Client: The target is a cytoplasmic protein from Verrucomicrobiota, or one domain of it: MSPEASADWEKLRTWRMPFGRFQGRPLYDIPAEYLCWFEQKGWPAGDLGRLLRIVLEAKREGADAAFDPLRRG

The starting binder is a nanobody, numbered sequentially: QVQLVESGGGSVQAGGSLRLSCVASGDTLSNALMGWFRQAPGKEREGVAALVTSSLTTYYADSVKGRFTVSLDNAKNTVYLQMNSLKPEDTALYYCAAILANKDPDSPLPDEYYWGQGTQVTVSA

The two are predicted to dock like this:
Amino acid sequence: MSPEASADWEKLRTWRMPFGRFQGRPLYDIPAEYLCWFEQKGWPAGDLGRLLRIVLEAKREGADAAFDPLRRG
Amino acid sequence: QVQLVESGGGSVQAGGSLRLSCVASGDTLSNALMGWFRQAPGKEREGVAALVTSSLTTYYADSVKGRFTVSLDNAKNTVYLQMNSLKPEDTALYYCAAILANKDPDSPLPDEYYWGQGTQVTVSA
Repeated sequence: MSPEASADWEKLRTWRMPFGRFQGRPLYDIPAEYLCWFEQKGWPAGDLGRLLRIVLEAKREGADAAFDPLRRG
Repeated sequence: QVQLVESGGGSVQAGGSLRLSCVASGDTLSNALMGWFRQAPGKEREGVAALVTSSLTTYYADSVKGRFTVSLDNAKNTVYLQMNSLKPEDTALYYCAAILANKDPDSPLPDEYYWGQGTQVTVSA
């Protein structure tokens, strides 16, 4: 496991959306349709934008279930 | 509605500093992400720095960490970008942006995205 992948997984486990209609929601539970909107408008700077992009890509590939261990705790 | 007006752009030599300002008017309070994007000719727009207005949490692109600082003056509804140790690669049109929660729960759009007109930053070798 690369250090970056492990760090990203830990951030996905603990981070919640910091603003907007979905504030407080785990990033992997934000609807793909909303994440597509960021893709069209521009990803937020830094790790926030990067993690949201990772979530969108997983959902597009049918891999949303990869987040299920994080949902169970 | 929100209007964003940027200022502070200009030309500097590499190693120099600039401070960009973005004055927000209208309904810009609470639960917003405010920040800066940039776009150089022939390149995609990229997020540079962002700040959550409620928590003051900040985010930075890796390419600017340690050199740029985003901050907020709530009394003036103004977001700043302090840019130090500027490089020619930082040359771009810089846009202020705000993403606000839509206050109408029945709206089909969960958030609204606002942009300024942009301010040019040019860094000479």

What is the site like?

Consultant: It spans the target's loop around Phe19 and Arg21, a helix bearing Tyr34, Trp37, Phe38 and Lys41, and the stretch from Gly42 to Leu48. All structures and outcomes here are computed, not measured.

Client: How does the candidate with S54A and Y59W fare against the starting design?

Consultant: It is predicted to fare worse. In CDR2, Ser54 only grazes target Gln23, and alanine makes no lasting contact. The bulkier Trp59 keeps target Leu48 but trades Trp15 for Pro18.

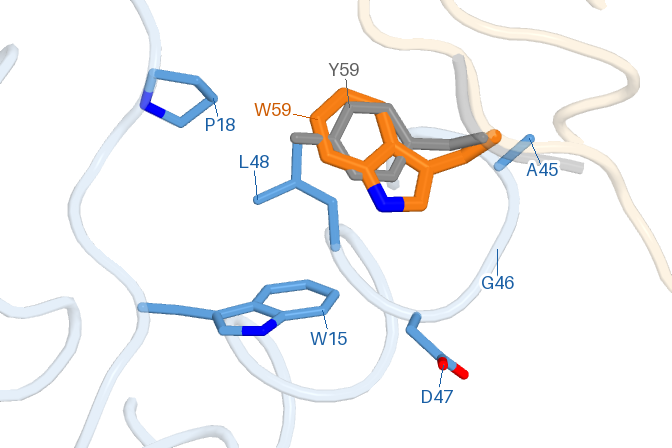
Y59W near target Trp15, Pro18 and Leu48, with the old side chain gray, the new one orange and target residues blue. Throughout, dashed lines are the polar contacts of just the one model drawn; only those that persist from model to model count as bonds in the text.

Client: With L33I and D104G, does the binder hold on as well?

Consultant: Just as well, in the prediction. CDR1's Ile33 keeps target Phe19 but loses Pro44, and CDR3's Gly104 gives up a backbone hydrogen bond to target Arg21. Those contacts seem dispensable, but the starting design remains the current lead.

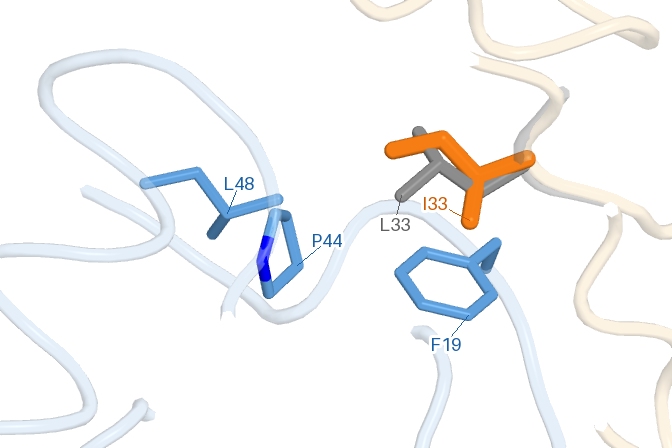
L33I beside target Phe19, Pro44 and Leu48.

Client: Are D106S and P108D predicted to strengthen binding?

Consultant: No, it appears comparable, so neither is kept. Both CDR3 positions start without steady contacts, and Asp108 merely brushes target Arg21. Neighboring residues gain backbone hydrogen bonds to that arginine, while binder Pro110 loses packing.

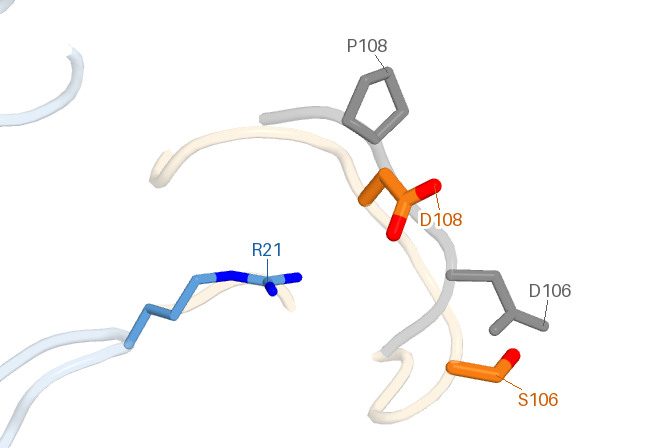
P108D and D106S with target Arg21.

Client: Is binding lower or higher after L33Y and Y59W?

Consultant: Lower, the prediction says. Tyr33 retains leucine's packing and adds a hydrogen bond to the backbone of target Ala45, but Trp59 loses target Trp15 and Leu48, resting on Pro18 instead. Tryptophan may fit poorly here.

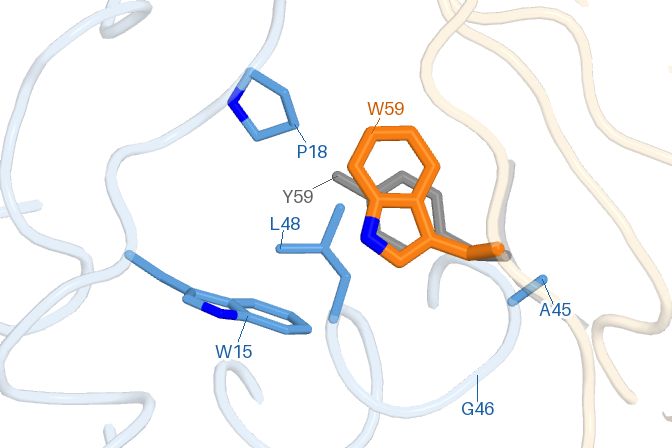
Y59W among target Trp15, Pro18 and Leu48.

Client: How do Y59E and I99L fare?

Consultant: Worse, by prediction. Glu59 keeps tyrosine's partners and bonds to the backbone of target Asp47, but brings two negative charges together, which probably costs something. CDR3's Leu99 touches target Phe19 and Phe38, as isoleucine does.

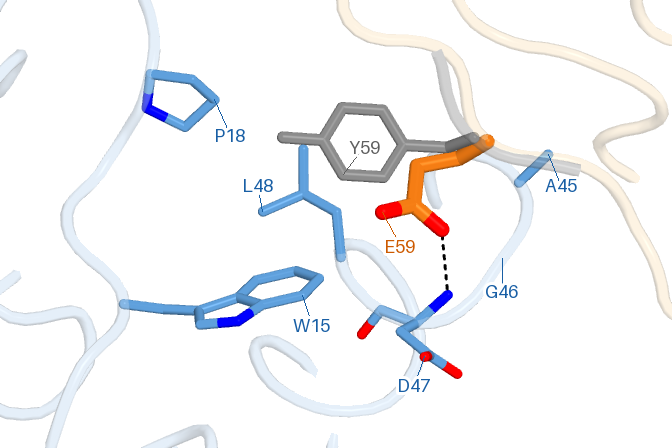
Y59E near target Trp15, Asp47 and Leu48.

Client: Does the binder hold on as well with Y59I and Y113I?

Consultant: No, its predicted hold is far weaker. Ile59 loses target Trp15. In CDR3, Ile113 loses target Phe38 and, lacking a hydroxyl, the hydrogen bond to the Gly42 backbone. Either lost ring could matter.

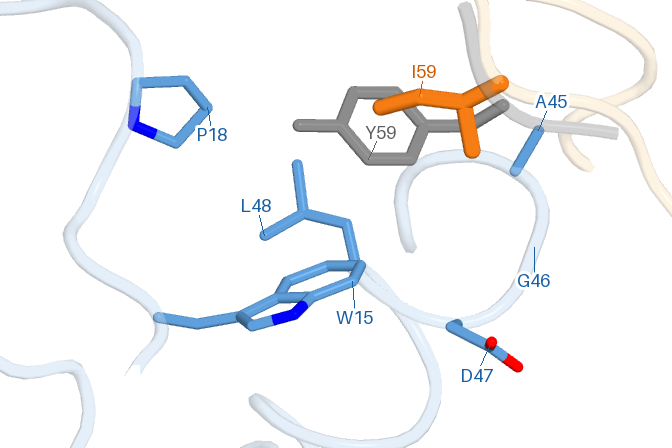
Y59I with target Trp15 and Leu48.

Client: Are V52Y and Y59L predicted to bind more strongly?

Consultant: No, far more weakly. CDR2's Val52 sits against target Pro18, where tyrosine might be too large, and Leu59 removes an aromatic ring. The modelled placement is too uncertain to assign new contacts.

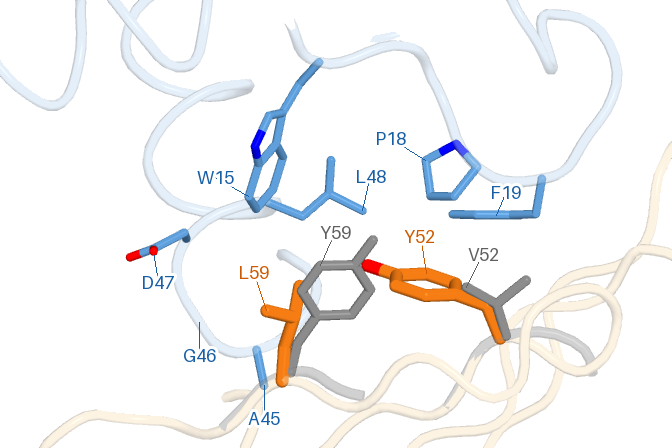
Y59L and V52Y with target Trp15, Pro18 and Leu48.

Client: Is binding lower or higher after V52T and D111V?

Consultant: Predicted binding is higher, making this the current lead. Thr52, similar in size to valine, stays on target Pro18. CDR3's Asp111 hydrogen-bonds to target Tyr34 and the Arg21 backbone; valine instead packs against Tyr34, Trp37 and Phe38. That aromatic patch plausibly prefers a nonpolar partner, though neither mutation appears alone.

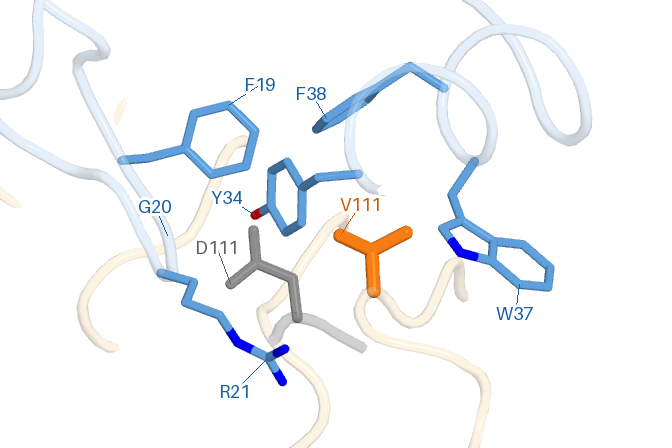
D111V beside target Arg21, Tyr34, Trp37 and Phe38.

Client: How do S54Y and A101V fare against the current lead?

Consultant: Far worse, as modelled. Tyr54 only skims target Gln23, while CDR3's Val101 touches target Gly20 and Arg21 as alanine does. Elsewhere, binder Asn31 loses target Phe19 and binder Val111 loses Trp37, so the added bulk may disturb the fit.

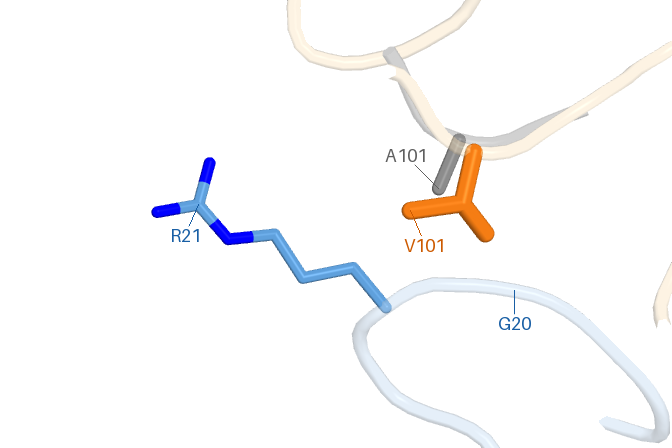
A101V next to target Gly20 and Arg21.

Client: With A101D and L109F, does it hold on as well?

Consultant: Even better, by prediction, and this becomes the current lead. Asp101 keeps alanine's packing, adds a salt bridge to target Arg21, and hydrogen-bonds to its backbone and to Tyr34. CDR3's Phe109 lies on target Trp37 like leucine. The new polar contacts are the likelier explanation.

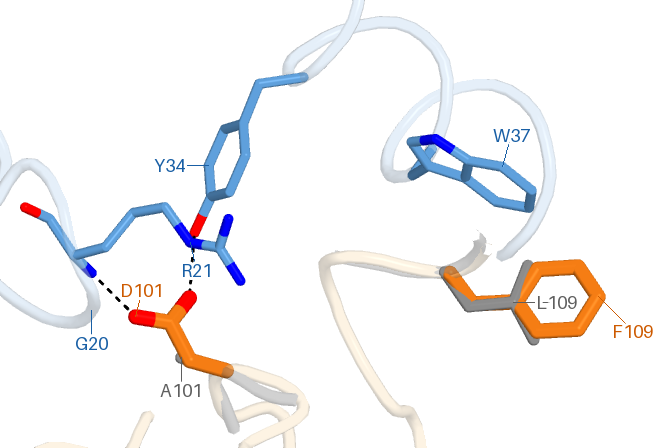
A101D and L109F with target Arg21, Tyr34 and Trp37.

Client: Are N31T and L33Y predicted to strengthen binding?

Consultant: No, it appears far weaker. CDR1's Asn31 packs against target Phe19 and hydrogen-bonds to the Gly20 backbone; threonine holds neither. Tyr33 again bonds to target Ala45, but binder Asp101 loses its salt bridge.

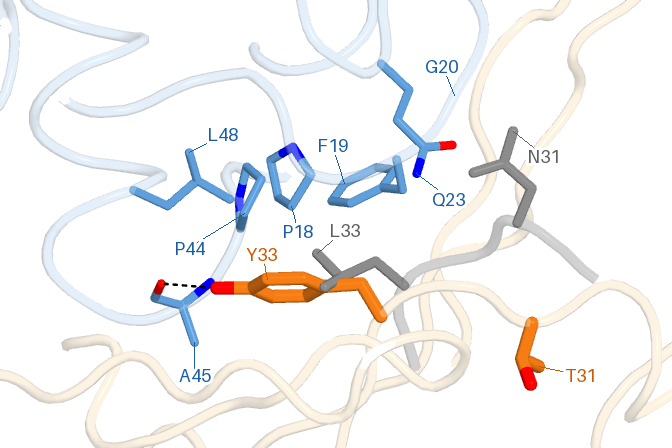
L33Y and N31T near target Phe19, Gly20 and Ala45.

Client: Is binding lower or higher after F109D and Y113R?

Consultant: Much lower, as computed. Asp109 stays on target Trp37 and gains a salt bridge to Lys41. Arg113 bonds to the target's backbone at Lys41 and Gly42 but loses Phe38, as does binder Val111. The charge pairing apparently cannot replace the lost packing.

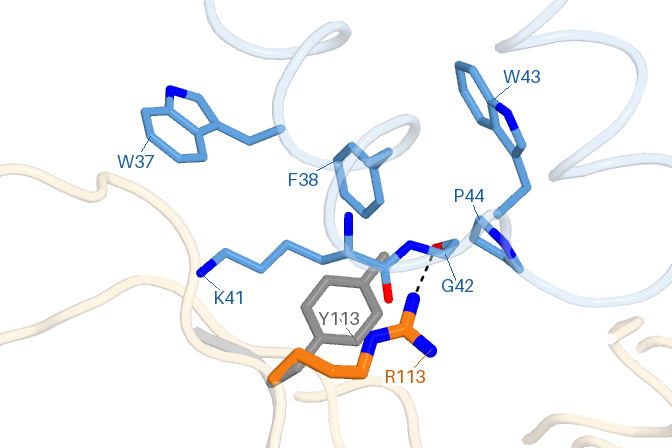
Y113R beside target Phe38, Lys41 and Gly42.

Client: How do D106S and F109L fare?

Consultant: About equally in the prediction, so the current lead stands. Position 106 remains out of contact, and Leu109 covers target Trp37 like phenylalanine. This suggests Asp101 supplies the earlier gain.

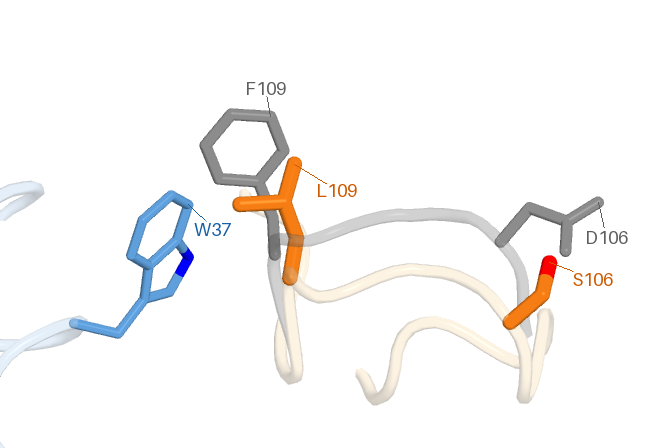
F109L and D106S with target Trp37.

Client: Does it hold on as well with F109K and P110M?

Consultant: Even better, as modelled, giving a new current lead. Lys109 stays against target Trp37, despite the like charge of nearby Lys41. Met110 keeps proline's backbone bond to target Arg21 and packing on Tyr34 and Trp37, and now also packs against Arg21 and Glu33. Its longer, flexible side chain may explain the gain.

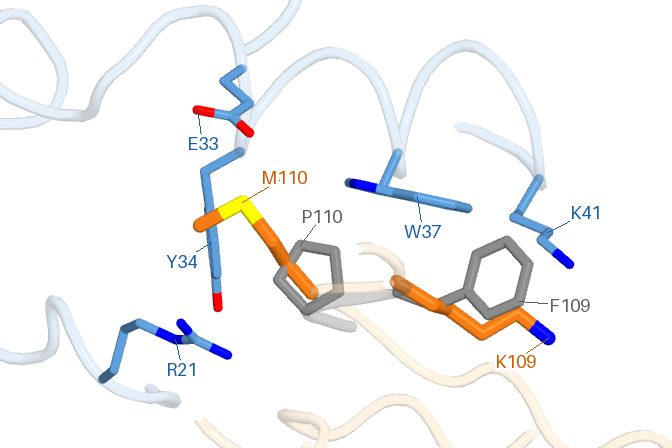
P110M and F109K among target Arg21, Glu33, Tyr34, Trp37 and Lys41.

Client: Are I99L and Y113W predicted to bind more strongly?

Consultant: No, much more weakly. Leu99 keeps target Phe19 and adds Phe38. Trp113 retains target Phe38 and Lys41 but loses both the packing and the hydrogen bond at Gly42, suggesting that an aromatic ring is not enough.

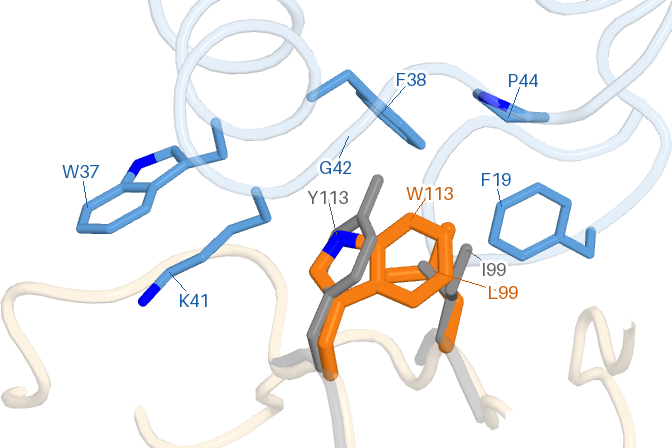
Y113W and I99L with target Phe19, Phe38, Lys41 and Gly42.

Client: Is binding lower or higher after N31T and Y113D?

Consultant: Far lower, in the prediction. Thr31 again loses its grip on the target's loop. Asp113 forms a salt bridge with target Lys41 but gives up tyrosine's packing and its bond to Gly42.

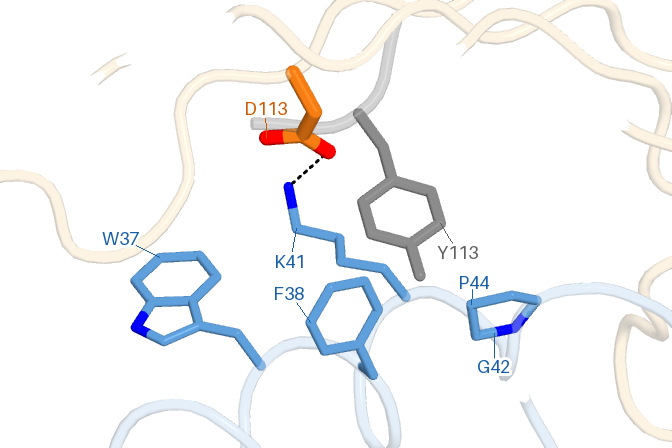
Y113D near target Phe38, Lys41 and Gly42.

Client: Which design is best overall?

Consultant: The one carrying V52T, A101D, L109K, P110M and D111V, predicted to bind far better than the start, with a confidently modelled interface: QVQLVESGGGSVQAGGSLRLSCVASGDTLSNALMGWFRQAPGKEREGVAALTTSSLTTYYADSVKGRFTVSLDNAKNTVYLQMNSLKPEDTALYYCAAILDNKDPDSPKMVEYYWGQGTQVTVSA

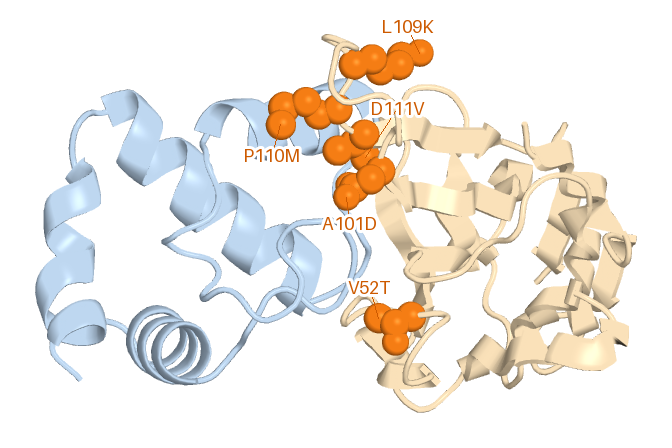
The final complex, target pale blue and binder pale orange, with changed side chains as orange spheres.

Client: So what does this target want from a binder?

Consultant: The predictions favor a CDR3 with aspartate at 101 to pair with target Arg21, and nonpolar methionine at 110 and valine at 111 against the target's aromatic helix. They favor Tyr113, whose ring packs while its hydroxyl can reach the target's Gly42 backbone. Along the target's Trp15 to Gly20 loop, they favor the binder's Asn31, a small residue at 52, and Tyr59. Binder position 109 is more tolerant.

They disfavor replacing Asn31, Tyr59 or Tyr113, adding bulk at 52 or 101, and trading aromatic packing for a salt bridge to target Lys41. Because the mutations come in pairs, each single-position preference remains an inference.